# Substitutions in an antibody Fv against a VOC domain-containing protein

The starting design is an antibody Fv modelled across two helices of its target, a VOC domain-containing protein. VH covers one helix and the loop after it, and shares the other helix with VL.

Target: MVVHTILYVADQKKSRDFYGALLGLDPVLDVPGMTEFKLSESHTLGLMPEAGIKRLLGDKIADPTKTNGIARAELYLHVENPDTMFAEALQLGARELSPVLERNWGDRAGYVLDFDGHVLAFSS

Starting design: VH: QVQLVQSGAEVKKPGASVKVSCKASGYKFGMRRYNWMRQAPGQGLEWMGWILRAMDAITYADKFQGRVTFTLDTSISTAYMELSRLRSDDTAVYYCARKDVGINTPYKVYWGQGTLVTVSS VL: DVVMTQSPLSLPVTLGQPASISCRSSQSLEKNPGINLLHWYLQKPGQSPQLLIYLASYRASGVPDRFSGSGSGTDFTLKISRVEAEDVGVYYCMQTLHDPYTFGQGTKLEIK

Predicted starting complex, target first:
Amino acid sequence: MVVHTILYVADQKKSRDFYGALLGLDPVLDVPGMTEFKLSESHTLGLMPEAGIKRLLGDKIADPTKTNGIARAELYLHVENPDTMFAEALQLGARELSPVLERNWGDRAGYVLDFDGHVLAFSS
Amino acid sequence: QVQLVQSGAEVKKPGASVKVSCKASGYKFGMRRYNWMRQAPGQGLEWMGWILRAMDAITYADKFQGRVTFTLDTSISTAYMELSRLRSDDTAVYYCARKDVGINTPYKVYWGQGTLVTVSS
Amino acid sequence: DVVMTQSPLSLPVTLGQPASISCRSSQSLEKNPGINLLHWYLQKPGQSPQLLIYLASYRASGVPDRFSGSGSGTDFTLKISRVEAEDVGVYYCMQTLHDPYTFGQGTKLEIK
Repeated sequence: MVVHTILYVADQKKSRDFYGALLGLDPVLDVPGMTEFKLSESHTLGLMPEAGIKRLLGDKIADPTKTNGIARAELYLHVENPDTMFAEALQLGARELSPVLERNWGDRAGYVLDFDGHVLAFSS
Repeated sequence: QVQLVQSGAEVKKPGASVKVSCKASGYKFGMRRYNWMRQAPGQGLEWMGWILRAMDAITYADKFQGRVTFTLDTSISTAYMELSRLRSDDTAVYYCARKDVGINTPYKVYWGQGTLVTVSS
Repeated sequence: DVVMTQSPLSLPVTLGQPASISCRSSQSLEKNPGINLLHWYLQKPGQSPQLLIYLASYRASGVPDRFSGSGSGTDFTLKISRVEAEDVGVYYCMQTLHDPYTFGQGTKLEIK
């Protein structure tokens, strides 16, 4: 079984460039309505335009464009060098939320916000 | 290994333009930032800006704004830098450099071999 | 523009002896606590620059452990614990926090 994590994004192209450069991956799919990055054999990160998911689900879902900036999810990425990933995310235009610090659960982790309000954590 | 191979040396007159190419090999062109630098004879390094694939992620150093253009041609894995209205103080070796970083990628910066551009009257 | 000042500009060293190069910036290079956007490059004679140290203190892949970087804020140091013949060249510090990115003027390391 493969798990897909789908992020709803305002600008598919901008988010593709951000995540591609940050993760160091080329998309395995890049068509209007969906960009996909294979994070592992069993996990795919997808980027879907906000209008696309609203059109698909209709009135049963609140409009994602009206919730921009309010975080509901995070990708907590265990990486070898969180300092490098944190610095790269900021240079690619992410907003800093919390510096890379020793956390009381034992990890060293830093937090940023992507263009659409998704939280990224880089931890070791 | 990634290799960046740049176009050959050029001699230009003041007022002309030059377009330097930087071809990536060994890996896919990919979602990578391409930086451009130059080094005047006997001088240090000067950053000119960077471009990320997909065109609206471009930064030009203010000194070069209005004279420099970065482009990418992903079909042939090639980055370009064009500098217009050349002056004698634009004589330099021009470098492209590609920064690789990622979730399982060691932090690396690959440099092209450099392209000498000579501007003389 | 952020001015990067290296010292010394010329560094003759005896083989096997240590070397130290200073880099000072006109503005802090600390983005967040413990993260300094300062990098060190070596340009060997006739070659393109190569990355030695990134984020002040991390060695790039394939760089020998005799190279180390330290410092924060505005003051940074590159150290070579035991100089070898292959270390000859010009060393540059580079900052990537402030636009435009800027380099130090270079330190030429030579064997006596």

Residues are numbered sequentially along each chain, not by an antibody scheme. CDR-H1 and CDR-H2 meet the target between Arg16 and Pro27. In CDR-H3, VH Ile103 makes a main-chain hydrogen bond with target Leu23, and VH Lys99 forms a salt bridge with target Glu88. VL lies along target Asn81 to Glu96. All structures and effects on binding here are computed from a prediction of the interface, not measured.

1. The first variant combines VH M31Y with VL K31L. VH Met31 rests against target Arg16, Gly20 and Pro27, with a backbone hydrogen bond to Asp26, while VL Lys31 touches target Leu90. Scoring the pair suggests far better binding, and this variant becomes the current lead. The tyrosine hydrogen-bonds to target Arg16 and covers Asp17, Gly20 and Ala21, and the leucine meets target Ala87 and Leu90. Small helix residues probably leave a shelf for the ring, and leucine suits a nonpolar patch, but neither substitution can be credited alone.

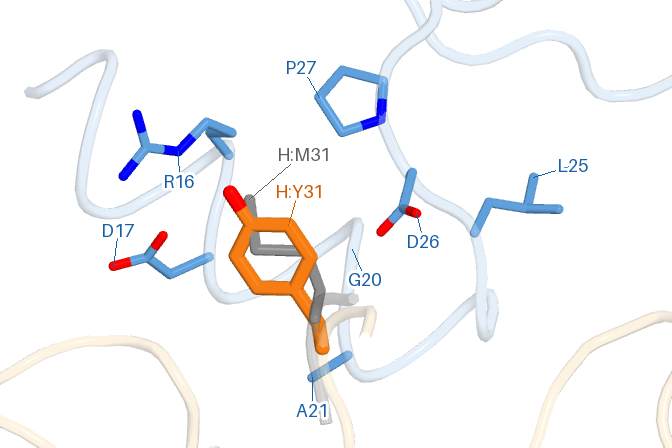
VH M31Y near target Arg16, Asp17, Gly20 and Ala21, with the old side chain gray, the new one orange and target residues blue. The close-ups each come from a single predicted structure, whose polar contacts are dashed; the description keeps to bonds found in a majority of the models.

2. VH K28I replaces a CDR-H1 lysine that lies against target Asp26. Compared with the current lead, it is predicted to preserve affinity, and it is not kept. Isoleucine only grazes the aspartate, so the lysine's contact and charge seem to contribute little.

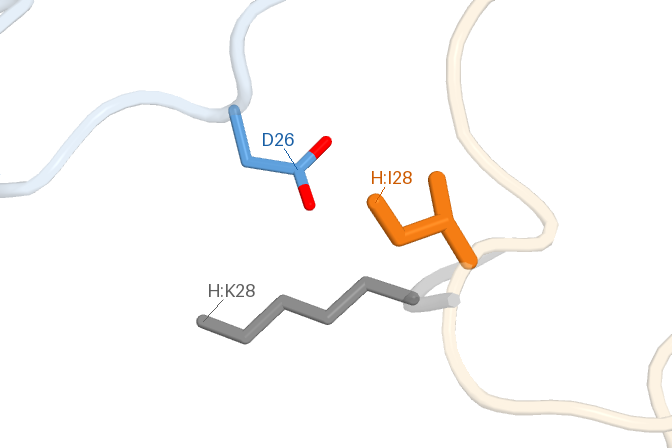
VH K28I beside target Asp26.

3. VH G102Q adds a side chain in CDR-H3, where glycine skims target Leu22, Leu23, Gly24 and Met85. Modelled binding drops sharply, and the lead stands. Glutamine contacts target Gly24, but neighbouring VH Ile103 loses its main-chain bond to target Leu23 while gaining contact with Val79. The added bulk probably pushes the loop out of position.

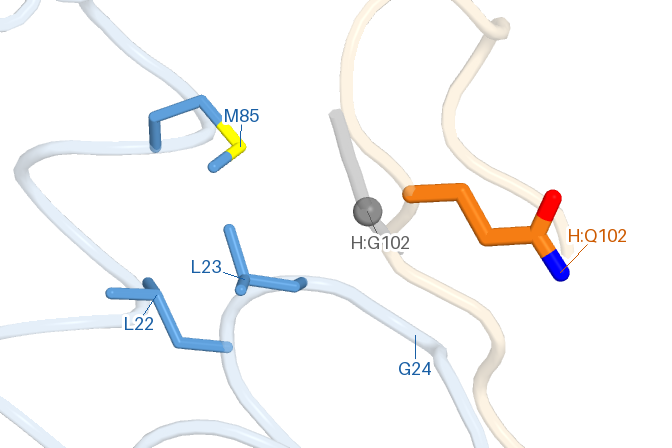
VH G102Q with target Leu22, Leu23, Gly24 and Met85.

4. VH Y107H and VL L31V alter a CDR-H3 tyrosine on target Thr84 and the CDR-L1 leucine on target Ala87 and Leu90. With both engineered in, the Fv is expected to be a looser partner, so neither is kept. Histidine still meets Thr84, but valine loses the leucine's contacts, and VL Asn32 loses its hydrogen bond to target Glu96. Valine may be too short, although the histidine could share the cost.

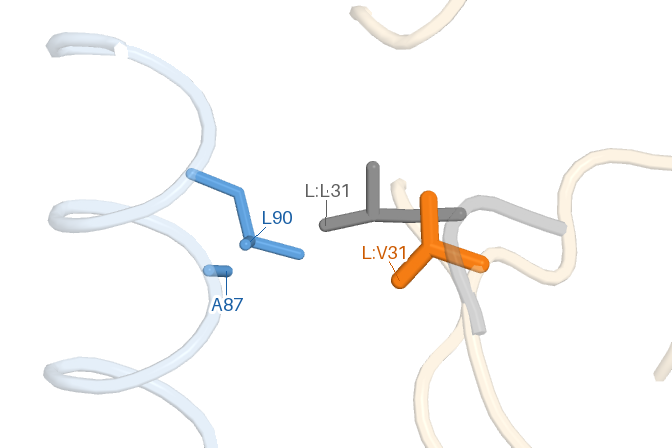
VL L31V with target Ala87 and Leu90.

5. VH G102A accompanies VL N32R. The glycine lies near target Leu22 to Gly24, and the CDR-L1 asparagine touches target Phe86 and hydrogen-bonds to Glu96. Scoring suggests poorer binding, and the pair is set aside. Arginine gains a salt bridge to Glu96, yet the main-chain bond of VH Ile103 shifts from target Leu23 to Leu22. Even a methyl group may disturb CDR-H3, though its effect is not isolated here.

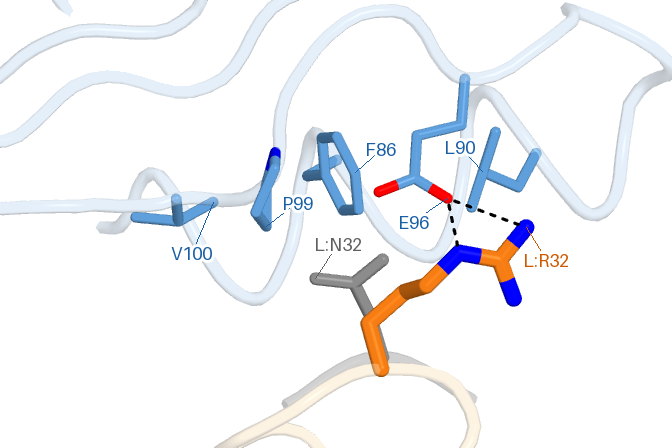
VL N32R with target Phe86, Leu90 and Glu96.

6. VH V101M lengthens a CDR-H3 residue seated on target Thr84 and Glu88. Predicted affinity matches that of the current lead, which keeps valine. Methionine holds both contacts and adds target Met85, suggesting that extra reach is tolerated but unneeded.

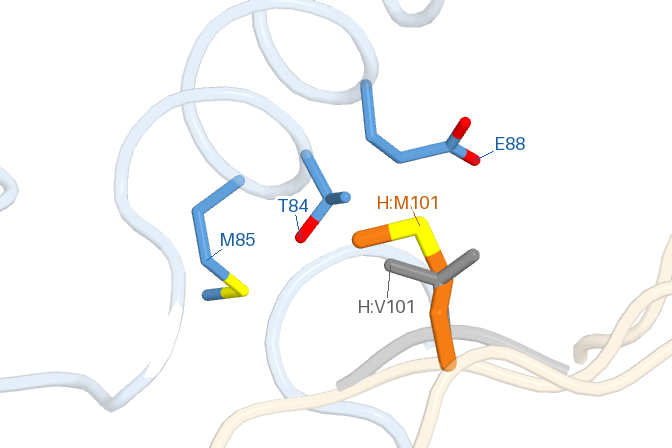
VH V101M with target Thr84, Met85 and Glu88.

7. VH K28G and VH I103L are tried together, changing the lysine on target Asp26 and the isoleucine on target Leu23. Binding holds steady in the model, and neither is carried forward. Glycine scarcely reaches Asp26, while leucine keeps the main-chain bond and also touches target Leu39. Both may be neutral, or their effects may cancel.

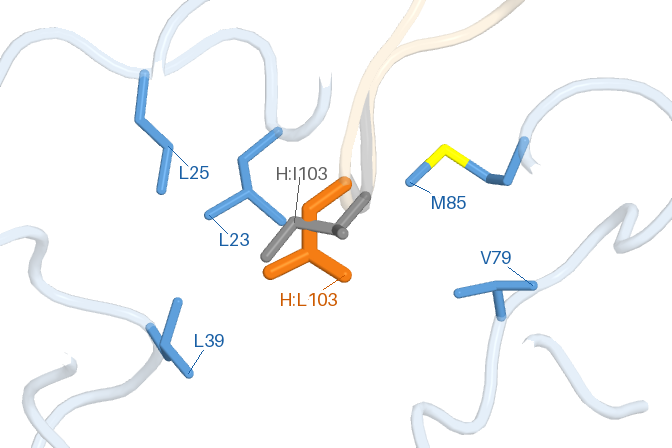
VH I103L among target Leu23, Leu25, Leu39, Val79 and Met85.

8. VL N32P replaces the asparagine that contacts target Phe86 and hydrogen-bonds to Glu96. With proline built in, the target is expected to find an unchanged partner, and the lead remains. The ring lies against target Phe86, Leu90 and Glu96, so nonpolar contact may offset the lost hydrogen bond.

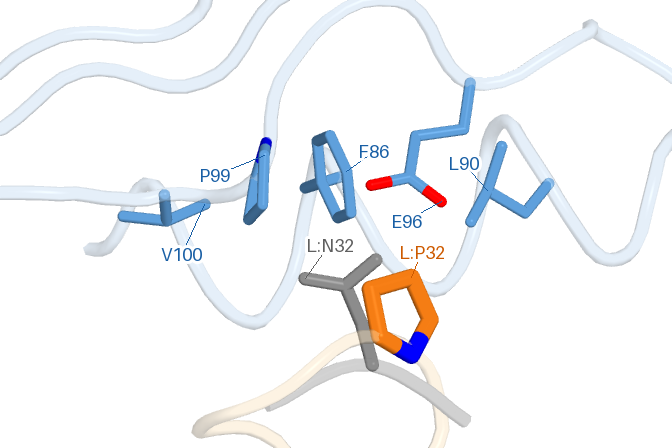
VL N32P with target Phe86, Leu90 and Glu96.

9. VH G30R puts arginine where a CDR-H1 glycine brushes target Asp26. Scoring suggests unchanged binding, so glycine stays. Arginine makes only glancing contact with target Asp26 and Pro27. VH Arg33 loses its salt bridge to target Glu88, which implies that this bridge is dispensable.

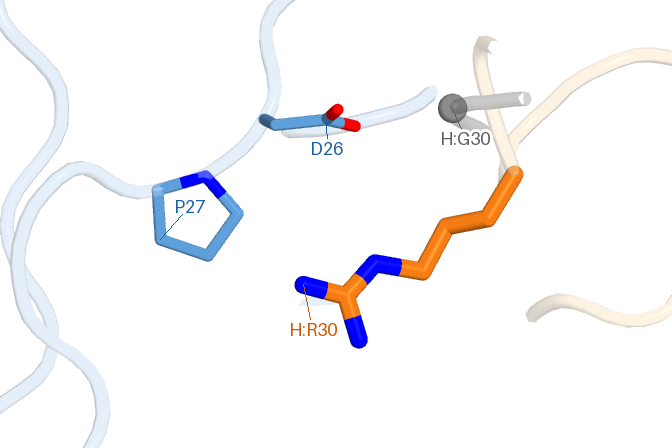
VH G30R beside target Asp26 and Pro27.

10. VL N32S shortens the asparagine at target Phe86 and Glu96. Compared with the current lead, it is predicted to enhance affinity, and it becomes the new lead. Serine keeps the Phe86 contact and the Glu96 hydrogen bond, and adjacent VL Pro33 now meets target Pro99. A smaller polar residue may let CDR-L1 settle closer without giving up that bond.

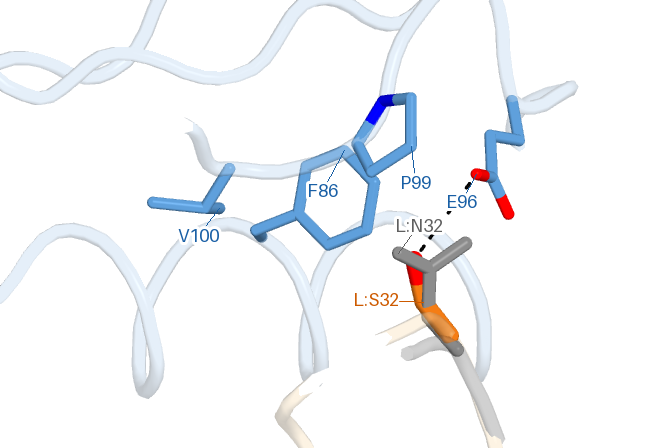
VL N32S with target Phe86, Glu96 and Pro99.

11. VL Y54E changes a framework tyrosine in light contact with target Asn81 and Thr84. Modelled binding drops, and tyrosine is retained. Glutamate touches the same residues just as lightly, so the contacts do not explain the result. Repulsion from nearby target Asp83 is one possibility.

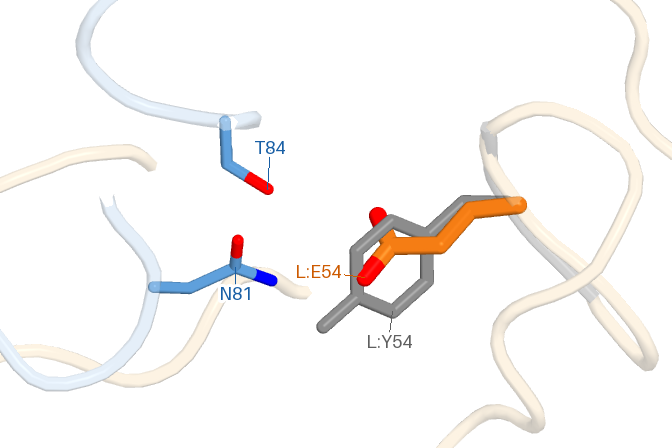
VL Y54E beside target Asn81 and Thr84.

12. VH K28G, now alone, removes a lysine that only grazes target Asp26 in the current lead. The resulting Fv is expected to be an equally tight partner, and it is not adopted. Glycine makes no lasting target contact, consistent with a peripheral position.

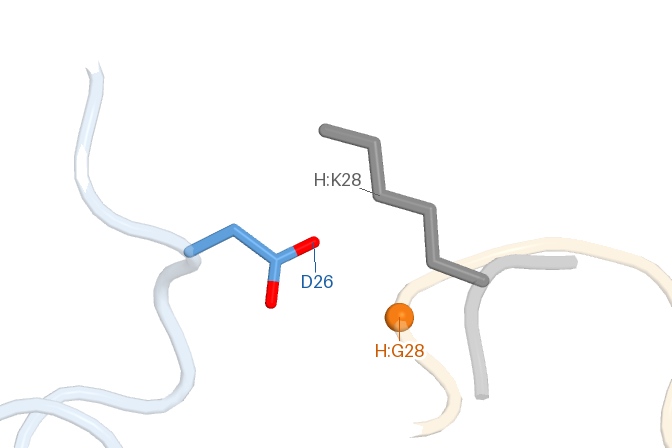
VH K28G beside target Asp26.

13. VH I103L, also alone, moves the branch point of the side chain resting on target Leu23. Scoring suggests unchanged binding, and isoleucine stays. Leucine again keeps the main-chain bond and reaches target Leu39, while VH Val101 loses contact with target Thr84. This nonpolar site appears to accept either isomer.

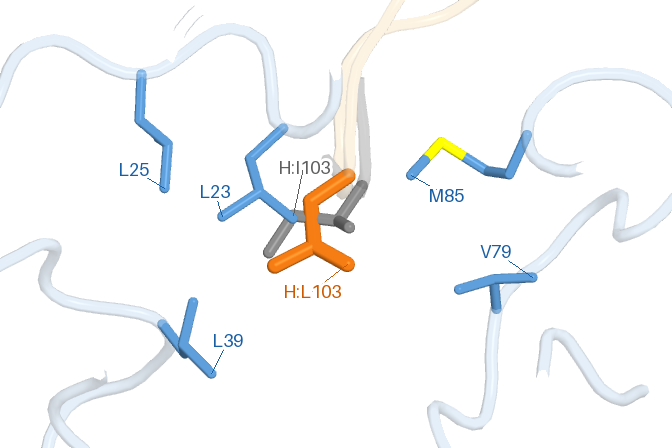
VH I103L with target Leu23, Leu39 and their neighbours.

14. VH M55F replaces a CDR-H2 methionine that touches target Asp17, Leu92 and Phe115, its backbone hydrogen-bonded to Asp17. The substitution is predicted to enhance affinity, and the variant becomes the current lead. Phenylalanine keeps the Asp17 and Phe115 interactions, gives up Leu92, and gains target Lys14 and Phe18. A rigid ring probably fits this partly aromatic surface better than a flexible chain.

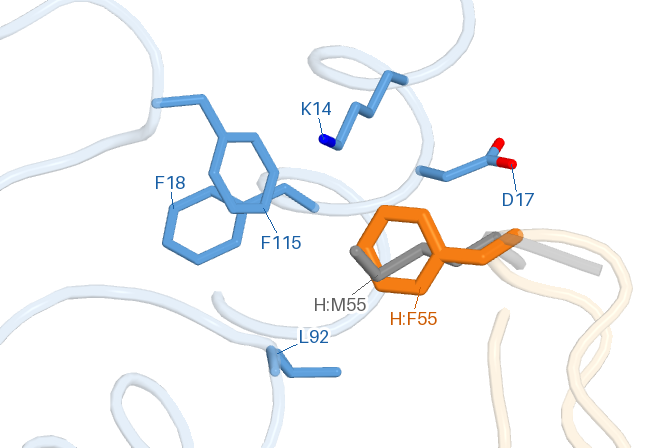
VH M55F among target Lys14, Asp17, Phe18, Leu92 and Phe115.

15. VH A54L and VH G102N enlarge a CDR-H2 alanine on target Asp17 and the glycine near target Leu22 to Gly24. Binding falls steeply in the model, and both are dropped. Leucine still touches Asp17. Asparagine presses on target Leu23 and Gly24, and the main-chain bond of VH Ile103 again moves to target Leu22. The resemblance to variants 3 and 5 points to the loss of glycine, though A54L may contribute.

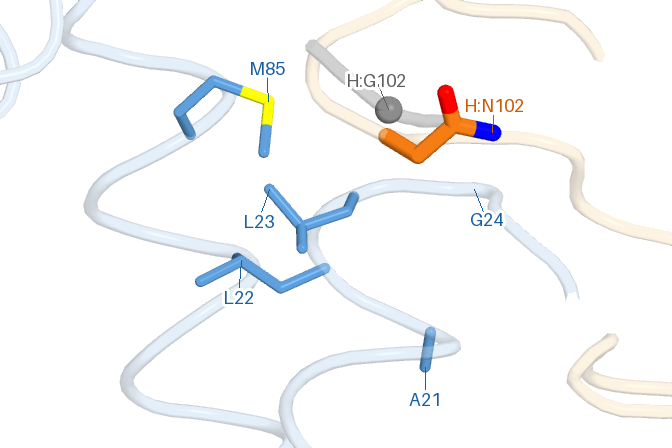
VH G102N with target Leu22, Leu23, Gly24 and Met85.

16. VH G30K replaces the glycine at the edge of target Asp26. With lysine engineered in, the Fv is expected to bind about as tightly, and the lead stands. Lysine only brushes target Asp26 and Pro27, and VH Phe29 gains contact with target Gly24 and Leu25. As with arginine, the charge seems to find no firm partner.

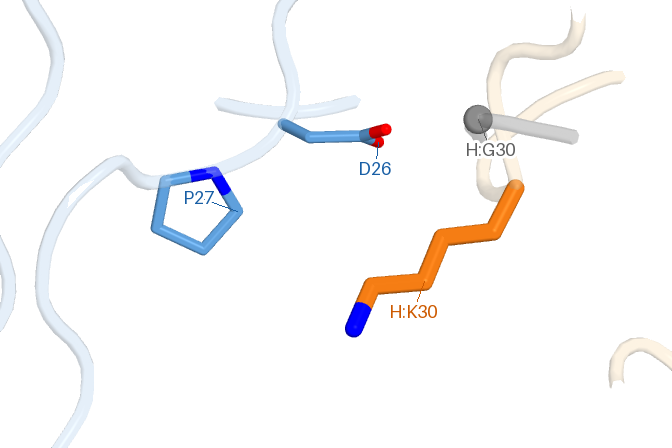
VH G30K beside target Asp26 and Pro27.

17. VH R32Q neutralizes a CDR-H1 arginine that now only skims target Gly24. Computed binding holds steady, and the substitution is not kept. Glutamine has no stable target contact, suggesting that the lead depends little on this side chain.

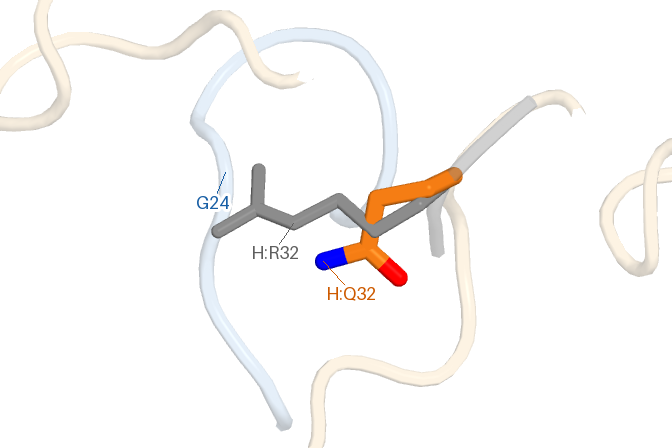
VH R32Q beside target Gly24.

The best design overall is variant 14, which carries VH M31Y and M55F with VL K31L and N32S. It is predicted to bind far better than the starting design, and its interface is modelled with confidence.

Final design: VH: QVQLVQSGAEVKKPGASVKVSCKASGYKFGYRRYNWMRQAPGQGLEWMGWILRAFDAITYADKFQGRVTFTLDTSISTAYMELSRLRSDDTAVYYCARKDVGINTPYKVYWGQGTLVTVSS VL: DVVMTQSPLSLPVTLGQPASISCRSSQSLELSPGINLLHWYLQKPGQSPQLLIYLASYRASGVPDRFSGSGSGTDFTLKISRVEAEDVGVYYCMQTLHDPYTFGQGTKLEIK

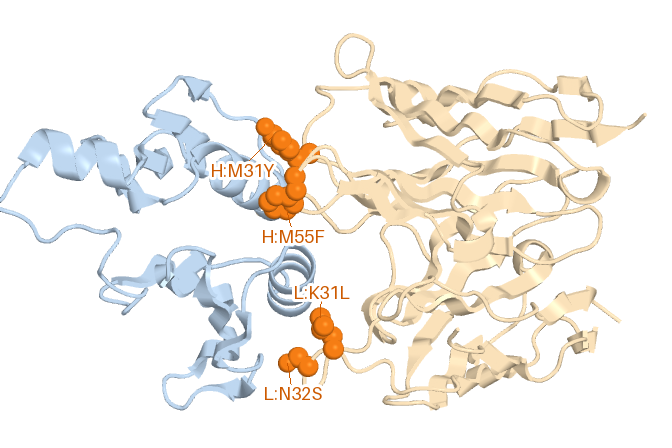
The final complex, with the target pale blue, the binder pale orange and side chains that differ from the start as orange spheres.

On the target helix spanning Lys13 to Leu23, the predictions favor aromatic side chains: phenylalanine at VH 55, against target Phe18 and Phe115, and tyrosine at VH 31, over target Gly20 and Ala21. The tyrosine shares its credit with VL Leu31, which covers target Ala87 and Leu90 on the other helix. Next to that leucine, VL 32 does best as a small hydrogen-bonding serine facing target Glu96. Salt bridges from VH Asp56 to target Lys13 and from VH Lys99 to target Glu88 accompany these contacts, although no variant tests them directly.

In CDR-H3, the predictions favor glycine at VH 102 followed by isoleucine or leucine, since every variant lacking that glycine loses the main-chain bond to target Leu23 and fares worse. They also argue against glutamate at VL 54 and against combining VL Val31 with VH His107. The substitutions tried at VH 28, 30 and 32, along the target's Gly24 to Pro27 loop, bring no predicted gain, nor does a longer side chain at VH 101.